Designing an antibody against a ThiS family protein

The target is a ThiS family protein from Clostridia: MRVTVTFLGPAASFAGRTAAVLEVAAPATVKEILEVAANECGFRVDPAAWAVLLDGRGVPPEDWDACTVDQDCQLTVLPMLAGG

The starting antibody Fv, with each chain numbered sequentially: VH: QVQLTESGPGLVAPSQSLSITCTVSGFSLSDWFVHWVRQPPGKGLEWLVVILDNGGTGYNSALKSRLSISKDNSKSQVFLKMNSLQTDDTAMYYCARLGAEDYWGQGTTLTVSS VL: DIELTQSPATLSVTPGDSVSLSCRASQSIDKYLHWYQQKSHESPRLLIKYASTLVSGIPSRFSGSGSGTDFTLSINSVETEDFGMYFCQQLYDIPTTFGGGTKLEIK

Folding the sequences together gives this model.
Amino acid sequence: MRVTVTFLGPAASFAGRTAAVLEVAAPATVKEILEVAANECGFRVDPAAWAVLLDGRGVPPEDWDACTVDQDCQLTVLPMLAGG
Amino acid sequence: QVQLTESGPGLVAPSQSLSITCTVSGFSLSDWFVHWVRQPPGKGLEWLVVILDNGGTGYNSALKSRLSISKDNSKSQVFLKMNSLQTDDTAMYYCARLGAEDYWGQGTTLTVSS
Amino acid sequence: DIELTQSPATLSVTPGDSVSLSCRASQSIDKYLHWYQQKSHESPRLLIKYASTLVSGIPSRFSGSGSGTDFTLSINSVETEDFGMYFCQQLYDIPTTFGGGTKLEIK
């Protein structure tokens, strides 16, 4: 399956790119997709720093292992919003 | 292997323009940012400019009027131009792929002197 | 542009000493800060990313802390190979600026 990863704001600076297009074997969890993205971009997704959206919908870090994707999708990585 | 290599003129007279080429290998310029950073002798690092994977650019605001950056993705080359050189532009010039993993060129020295 | 102020400018120590280097940002940059080491005649080497994450292959005597505007690089029991220049860099916003550096030298 084809996964488009978009990096917003500081995430782009830390990834060194604005986007990546990944080929990932279906089905895969969000965690597995993030590991493929990390291997290609060389960054570690720290759940305290980064928020992840799957097709525009937030996926909390506790759900990354259980949230499975079986078709082409878009993953967005962006800074965690401060509560203030 | 990710590698970056700078190539420049070495010695340039004041008021002239600098052109430096960064040649990259081991990655595509359509996929990654490339930055330019300089270091005057005995001094700190000064970030100059970035060219993005998509071709967008960002400049050091103090130098923006004298800098331009471009690239040729098919030749794996990034081009830095700086106009109106003065002696205080004398520095080591680096191109770098910065991010979660950093890759720096070895640098090329520019001397601005008459 | 976001300014980074490093202090002290020079730090003279004996091998075995433990030291802390400061980097202060002109505005909050959350944790979007890297630390570099640069030895004479070499390109910079990344030590710490995202304020506190140790880069693979960097000795565990290096550590980073801080968020917002105040950041610290700590070296526990300085070794002779640690002498050189140390720079912080913010990646919160473009232009991605560097601090002026701290020179770590032998006393």

All structures and binding effects here are computed predictions, not measurements.

1. Problem: Does light Lys49→Ser leave predicted binding intact? Solution: Yes, essentially untouched. Neither side chain makes a lasting contact with the target from this framework position, so there seems little to lose. Lysine stays.

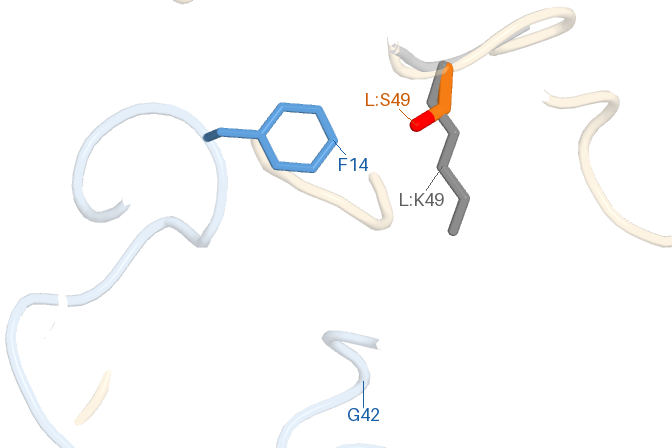
Light Lys49→Ser near target Phe14 and Gly42, with the old side chain gray, the new one orange and target residues blue. The close-ups each come from a single predicted structure, whose polar contacts are dashed; the description keeps to bonds found in a majority of the models.

2. Problem: Which better describes the heavy Asn54→Phe mutant: a stronger predicted binder than the best design so far, or a weaker one? Solution: A much weaker one. In CDR-H2, asparagine only grazes target Thr18. The mutant cannot be placed reliably on the target, so contacts offer no explanation, and it is dropped.

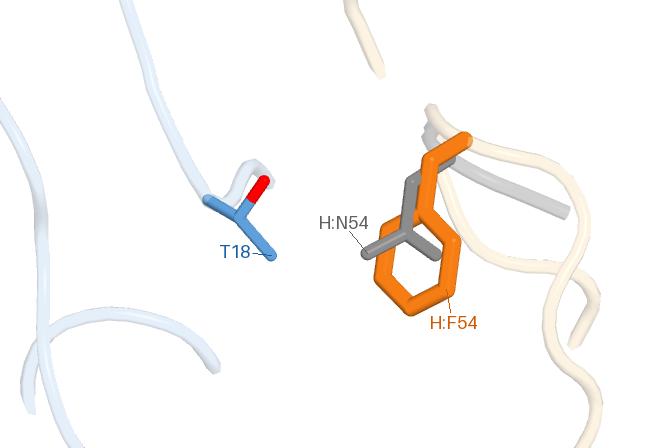
Heavy Asn54→Phe near target Thr18.

3. Problem: Does heavy Asp53→Tyr/light Tyr32→Phe render the antibody less effective at binding? Solution: Yes, far less effective in the model, with no trustworthy bound arrangement. Heavy Asp53 in CDR-H2 lies against target Arg17 and hydrogen-bonds to Thr18's backbone and side chain, a fit that bulky tyrosine may not reproduce. Light Tyr32 in CDR-L1 touches target Pro10, Phe14 and Trp50. This pair alone cannot separate the effects, and neither mutation is kept.

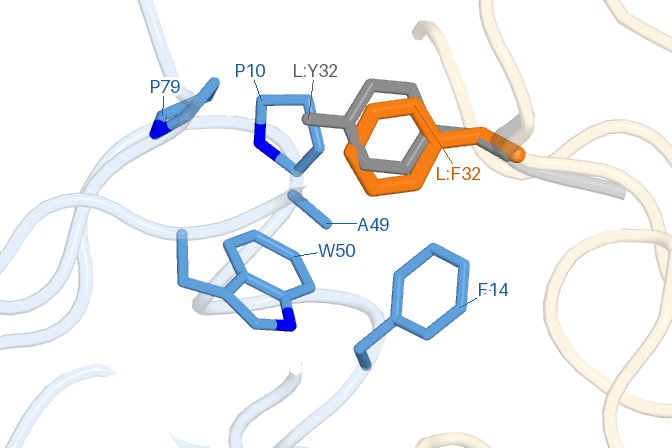
Light Tyr32→Phe, laid onto the earlier design's pose, near target Pro10, Phe14 and Trp50.

4. Problem: If light Tyr32→Phe alone were made, would you call the result a stronger or weaker binder? Solution: Neither; predicted binding is comparable. Phenylalanine keeps tyrosine's contacts and adds target Pro79, while heavy Ala100 loses target Phe43. The hydroxyl seems dispensable, which implicates heavy Asp53→Tyr in the previous mutant. Tyrosine stays.

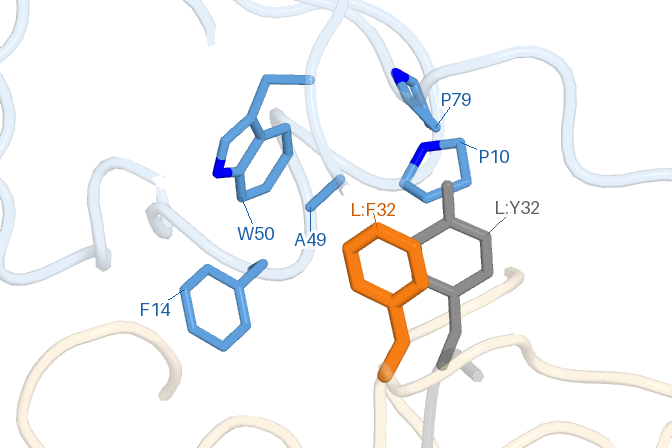
Light Tyr32→Phe near target Pro10, Phe14, Trp50 and Pro79.

5. Problem: Would you expect heavy Ala100→Leu to destabilise the complex? Solution: Yes, it is likely destabilised. This CDR-H3 residue keeps its backbone hydrogen bond to target Phe14 and its contact with Phe43, but trades packing against Gly42 for Phe14. Branched leucine may fit awkwardly here, and alanine remains.

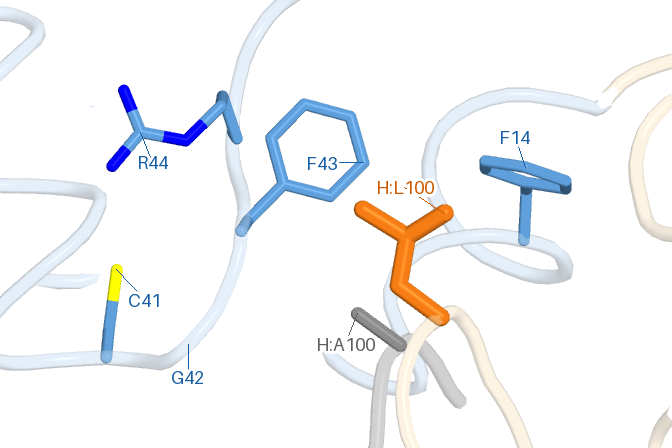
Heavy Ala100→Leu near target Phe14, Gly42 and Phe43.

6. Problem: Does light His34→Trp leave predicted binding intact? Solution: Yes, and it improves it. Both side chains reach from CDR-L1 to Phe14 on a target helix. Tryptophan's broader, less polar ring system probably covers that hydrophobic residue better. This becomes the best design so far.

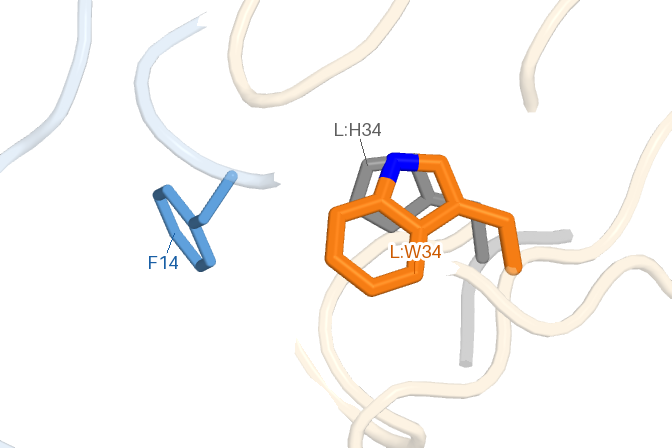
Light His34→Trp beside target Phe14.

7. Problem: Which better describes the heavy Leu98→Pro/light Trp34→His mutant: a stronger predicted binder than the best design so far, or a weaker one? Solution: A much weaker one. In CDR-H3, leucine brushes target Ser13 and Gly16, whereas proline rests against Gly16. Histidine still touches target Phe14, and light Leu91 now does too, but heavy Ala100 loses its hydrogen bond and packing there, and heavy Trp32 loses target Cys41. Undoing the previous gain presumably costs something, and rigid proline may also distort the loop. Both are discarded.

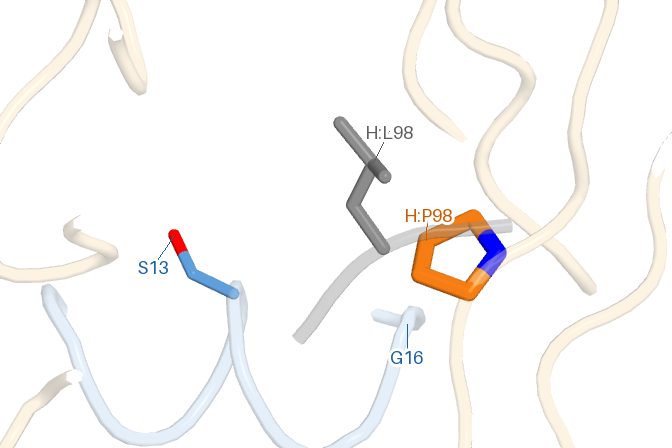
Heavy Leu98→Pro near target Ser13 and Gly16.

8. Problem: Does heavy Gly99→Val/light Leu91→Tyr render the antibody less effective at binding? Solution: Yes, far less effective by prediction. Heavy Gly99 in CDR-H3 skims target Ser13 and Phe14, and light Leu91 in CDR-L3 sits against Ser13. Either larger replacement could crowd that helix, but the mutant's placement is too uncertain to tell. Neither is kept.

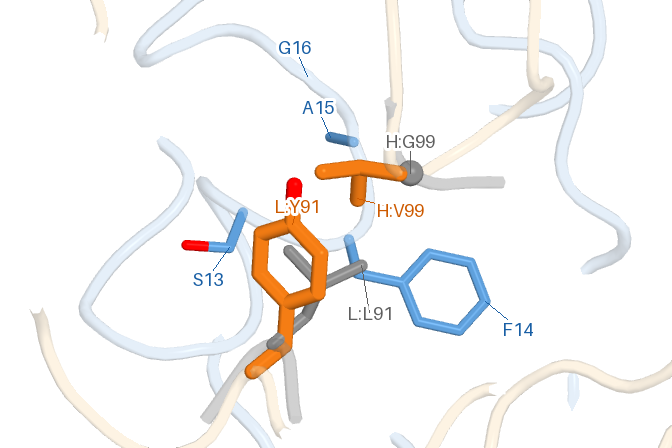
Heavy Gly99→Val/light Leu91→Tyr, laid onto the earlier design's pose, near target Ser13 and Phe14.

9. Problem: If light Tyr50→Asn were made, would you call the result a stronger or weaker binder? Solution: Weaker, in the model. The CDR-L2 tyrosine spans target Phe14 and Ala49, while short, polar asparagine reaches only Phe14. The ring's nonpolar coverage appears useful, and tyrosine stays.

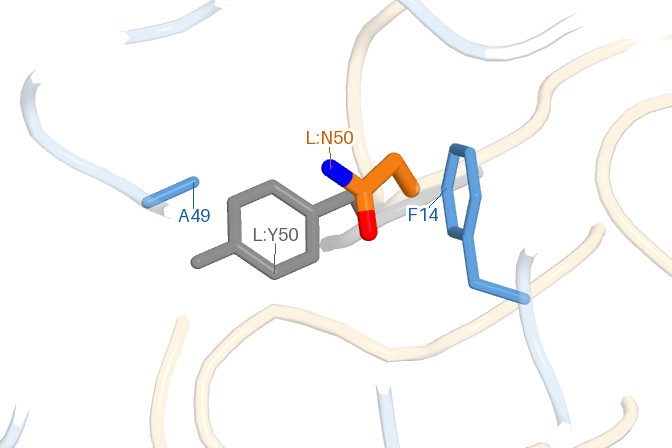
Light Tyr50→Asn near target Phe14 and Ala49.

10. Problem: Would you expect heavy Asp31→Gly to destabilise the complex? Solution: Yes, it is likely destabilised. Glycine preserves this CDR-H1 residue's backbone hydrogen bond to target Arg17 but removes the salt bridge. Losing the charge pair, perhaps along with some loop rigidity, would explain the drop. Aspartate is retained.

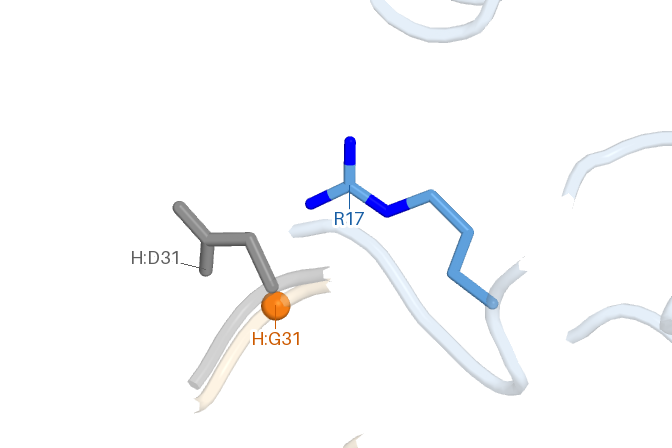
Heavy Asp31→Gly beside target Arg17.

11. Problem: With light Trp34 now present, does heavy Ala100→Leu leave predicted binding intact? Solution: No, it impairs binding severely. Leucine keeps alanine's contacts with target Phe14 and Phe43 and adds Gly42, but neighbouring heavy Glu101 loses Gly42. Leucine may be displacing its neighbour, so an added contact need not be a gain. Alanine stays.

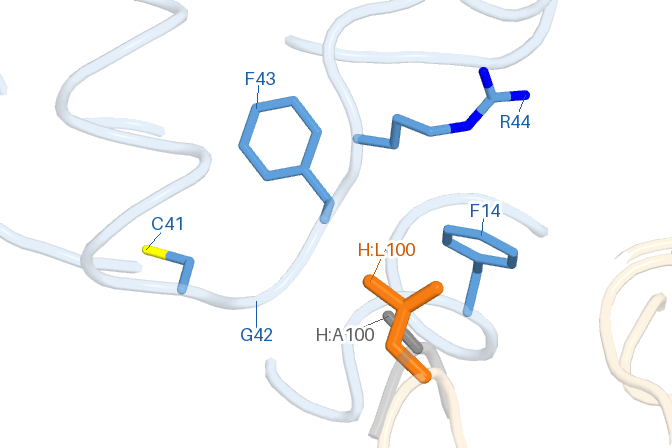
Heavy Ala100→Leu near target Phe14, Gly42 and Phe43.

12. Problem: Which better describes the light Tyr32→Leu mutant: a stronger predicted binder than the best design so far, or a weaker one? Solution: Neither; it is modelled to bind equivalently. Leucine keeps target Phe14 and exchanges Pro10 and Pro79 for Trp50, while heavy Trp32 loses target Gly16 and heavy Ala100 loses target Phe43. This hydrophobic patch apparently accepts a side chain without a ring. The mutation is not adopted.

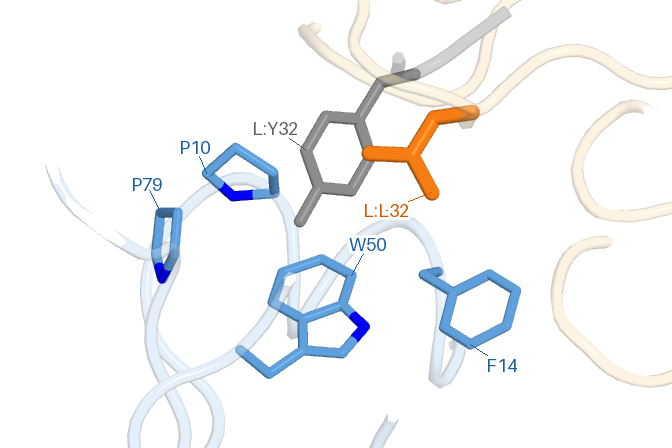
Light Tyr32→Leu near target Pro10, Phe14, Trp50 and Pro79.

13. Problem: Does heavy Ala100→Gly/Glu101→Phe render the antibody less effective at binding? Solution: No, it is predicted to be more effective. In CDR-H3, glycine gives up packing against target Phe14 and Phe43 but preserves the backbone hydrogen bond. Phenylalanine keeps glutamate's contact with target Gly42 and adds Cys41. A nonpolar group may suit that helix end, and glycine may ease the fit, but their contributions cannot be separated. Both are carried forward.

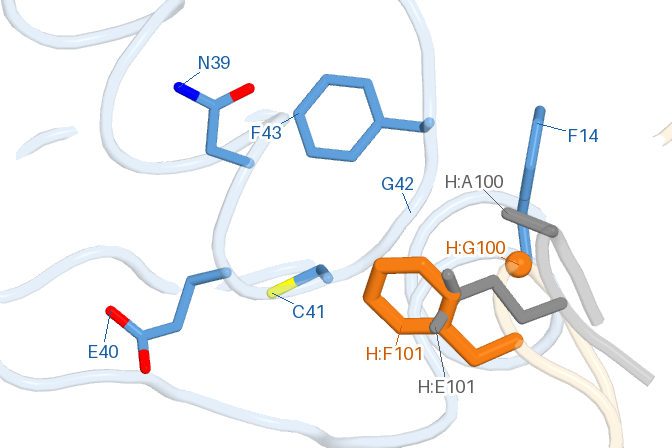
Heavy Ala100→Gly/Glu101→Phe near target Phe14, Cys41, Gly42 and Phe43.

14. Problem: If heavy Gly100→Asn were made, would you call the result a stronger or weaker binder? Solution: Neither; predicted binding is comparable. Asparagine keeps the backbone bond to target Phe14, touches Phe14 and Gly42, and hydrogen-bonds to Gly42's backbone. Light Lys49, which now bonds to that same backbone, loses its hold, so the changes may cancel. Size alone therefore seems not to explain leucine's results here. Glycine stays.

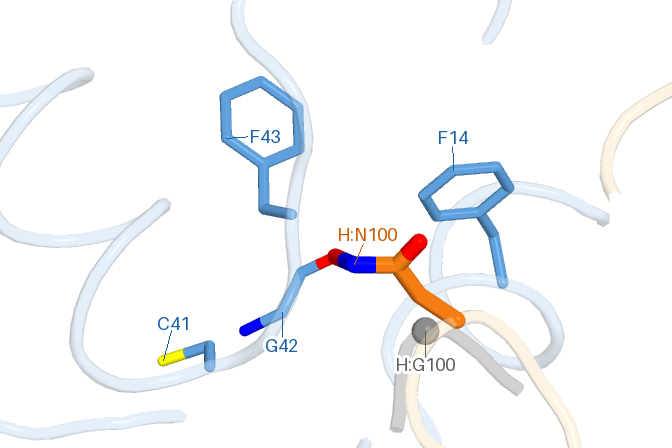
Heavy Gly100→Asn near target Phe14 and Gly42.

15. Problem: Would you expect light Tyr32→Phe to destabilise the complex in the best design so far? Solution: No, it is likely stabilised. Tyrosine here touches only target Pro10 and Phe14, while phenylalanine also reaches Trp50 and Pro79. The same mutation was neutral earlier, when tyrosine already touched Trp50, so its value seems to depend on the surrounding design. It is adopted.

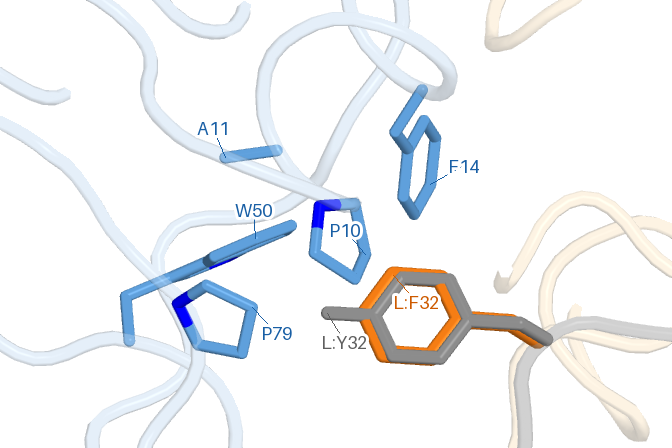
Light Tyr32→Phe near target Pro10, Phe14, Trp50 and Pro79.

16. Problem: Does heavy Phe101→Ile leave predicted binding intact? Solution: Yes, and it improves it. Isoleucine meets target Cys41 and Gly42 just as phenylalanine does, and heavy Trp32 in CDR-H1 gains contact with target Glu40. The more compact hydrophobic side chain may let the loops settle closer. It is carried forward.

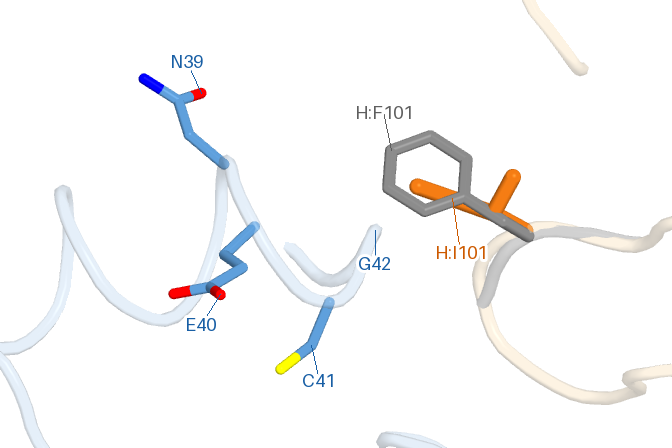
Heavy Phe101→Ile near target Glu40, Cys41 and Gly42.

17. Problem: Which better describes the light Asp93→Ser mutant: a stronger predicted binder than the best design so far, or a weaker one? Solution: Neither; it is modelled to bind equivalently. Neither residue engages the target consistently from this CDR-L3 position, so the charge seems to matter little. Aspartate stays.

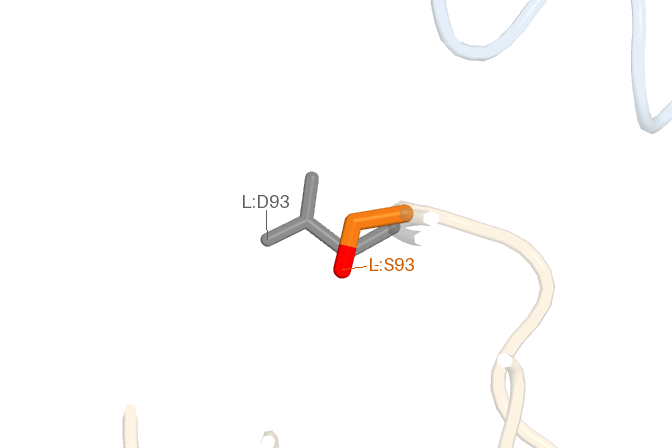
Light Asp93→Ser, with no target residue close enough to be drawn.

The best design overall is mutant 16, carrying heavy Ala100→Gly/Glu101→Ile and light Tyr32→Phe/His34→Trp. Its interface is modelled with confidence, and it is predicted to bind far better than the starting antibody.

Its sequence is: VH: QVQLTESGPGLVAPSQSLSITCTVSGFSLSDWFVHWVRQPPGKGLEWLVVILDNGGTGYNSALKSRLSISKDNSKSQVFLKMNSLQTDDTAMYYCARLGGIDYWGQGTTLTVSS VL: DIELTQSPATLSVTPGDSVSLSCRASQSIDKFLWWYQQKSHESPRLLIKYASTLVSGIPSRFSGSGSGTDFTLSINSVETEDFGMYFCQQLYDIPTTFGGGTKLEIK

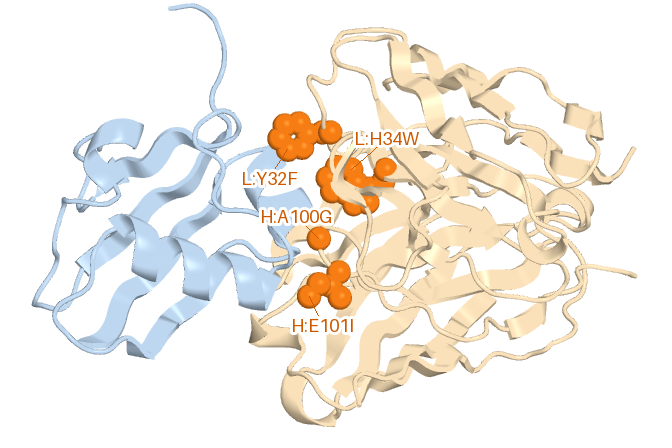
The whole final complex, with the target pale blue, the antibody pale orange and side chains that differ from the start as orange spheres.

The predictions favor surrounding target Phe14 with aromatic side chains: light Trp34, Tyr50 and Phe32, the last also covering target Pro10, Trp50 and Pro79. They favor a compact hydrophobic residue at heavy 101 against target Cys41 and Gly42. Heavy 100 supplies a backbone hydrogen bond to target Phe14, with glycine or asparagine serving about equally.

Along the target's Gly16 to Thr18 loop, the favored design keeps aromatic heavy Trp32 and Phe33, neither of which was varied, and hydrogen bonds from heavy Asp31 and Asp53. Aspartate beats glycine at heavy 31, although its salt bridge is absent from the final model.

The predictions argue against leucine at heavy 100, asparagine at light 50 and bulky rings at heavy 54 and probably 53. Heavy Pro98, heavy Val99 and light Tyr91 also warrant caution, though each appears only in a double mutant.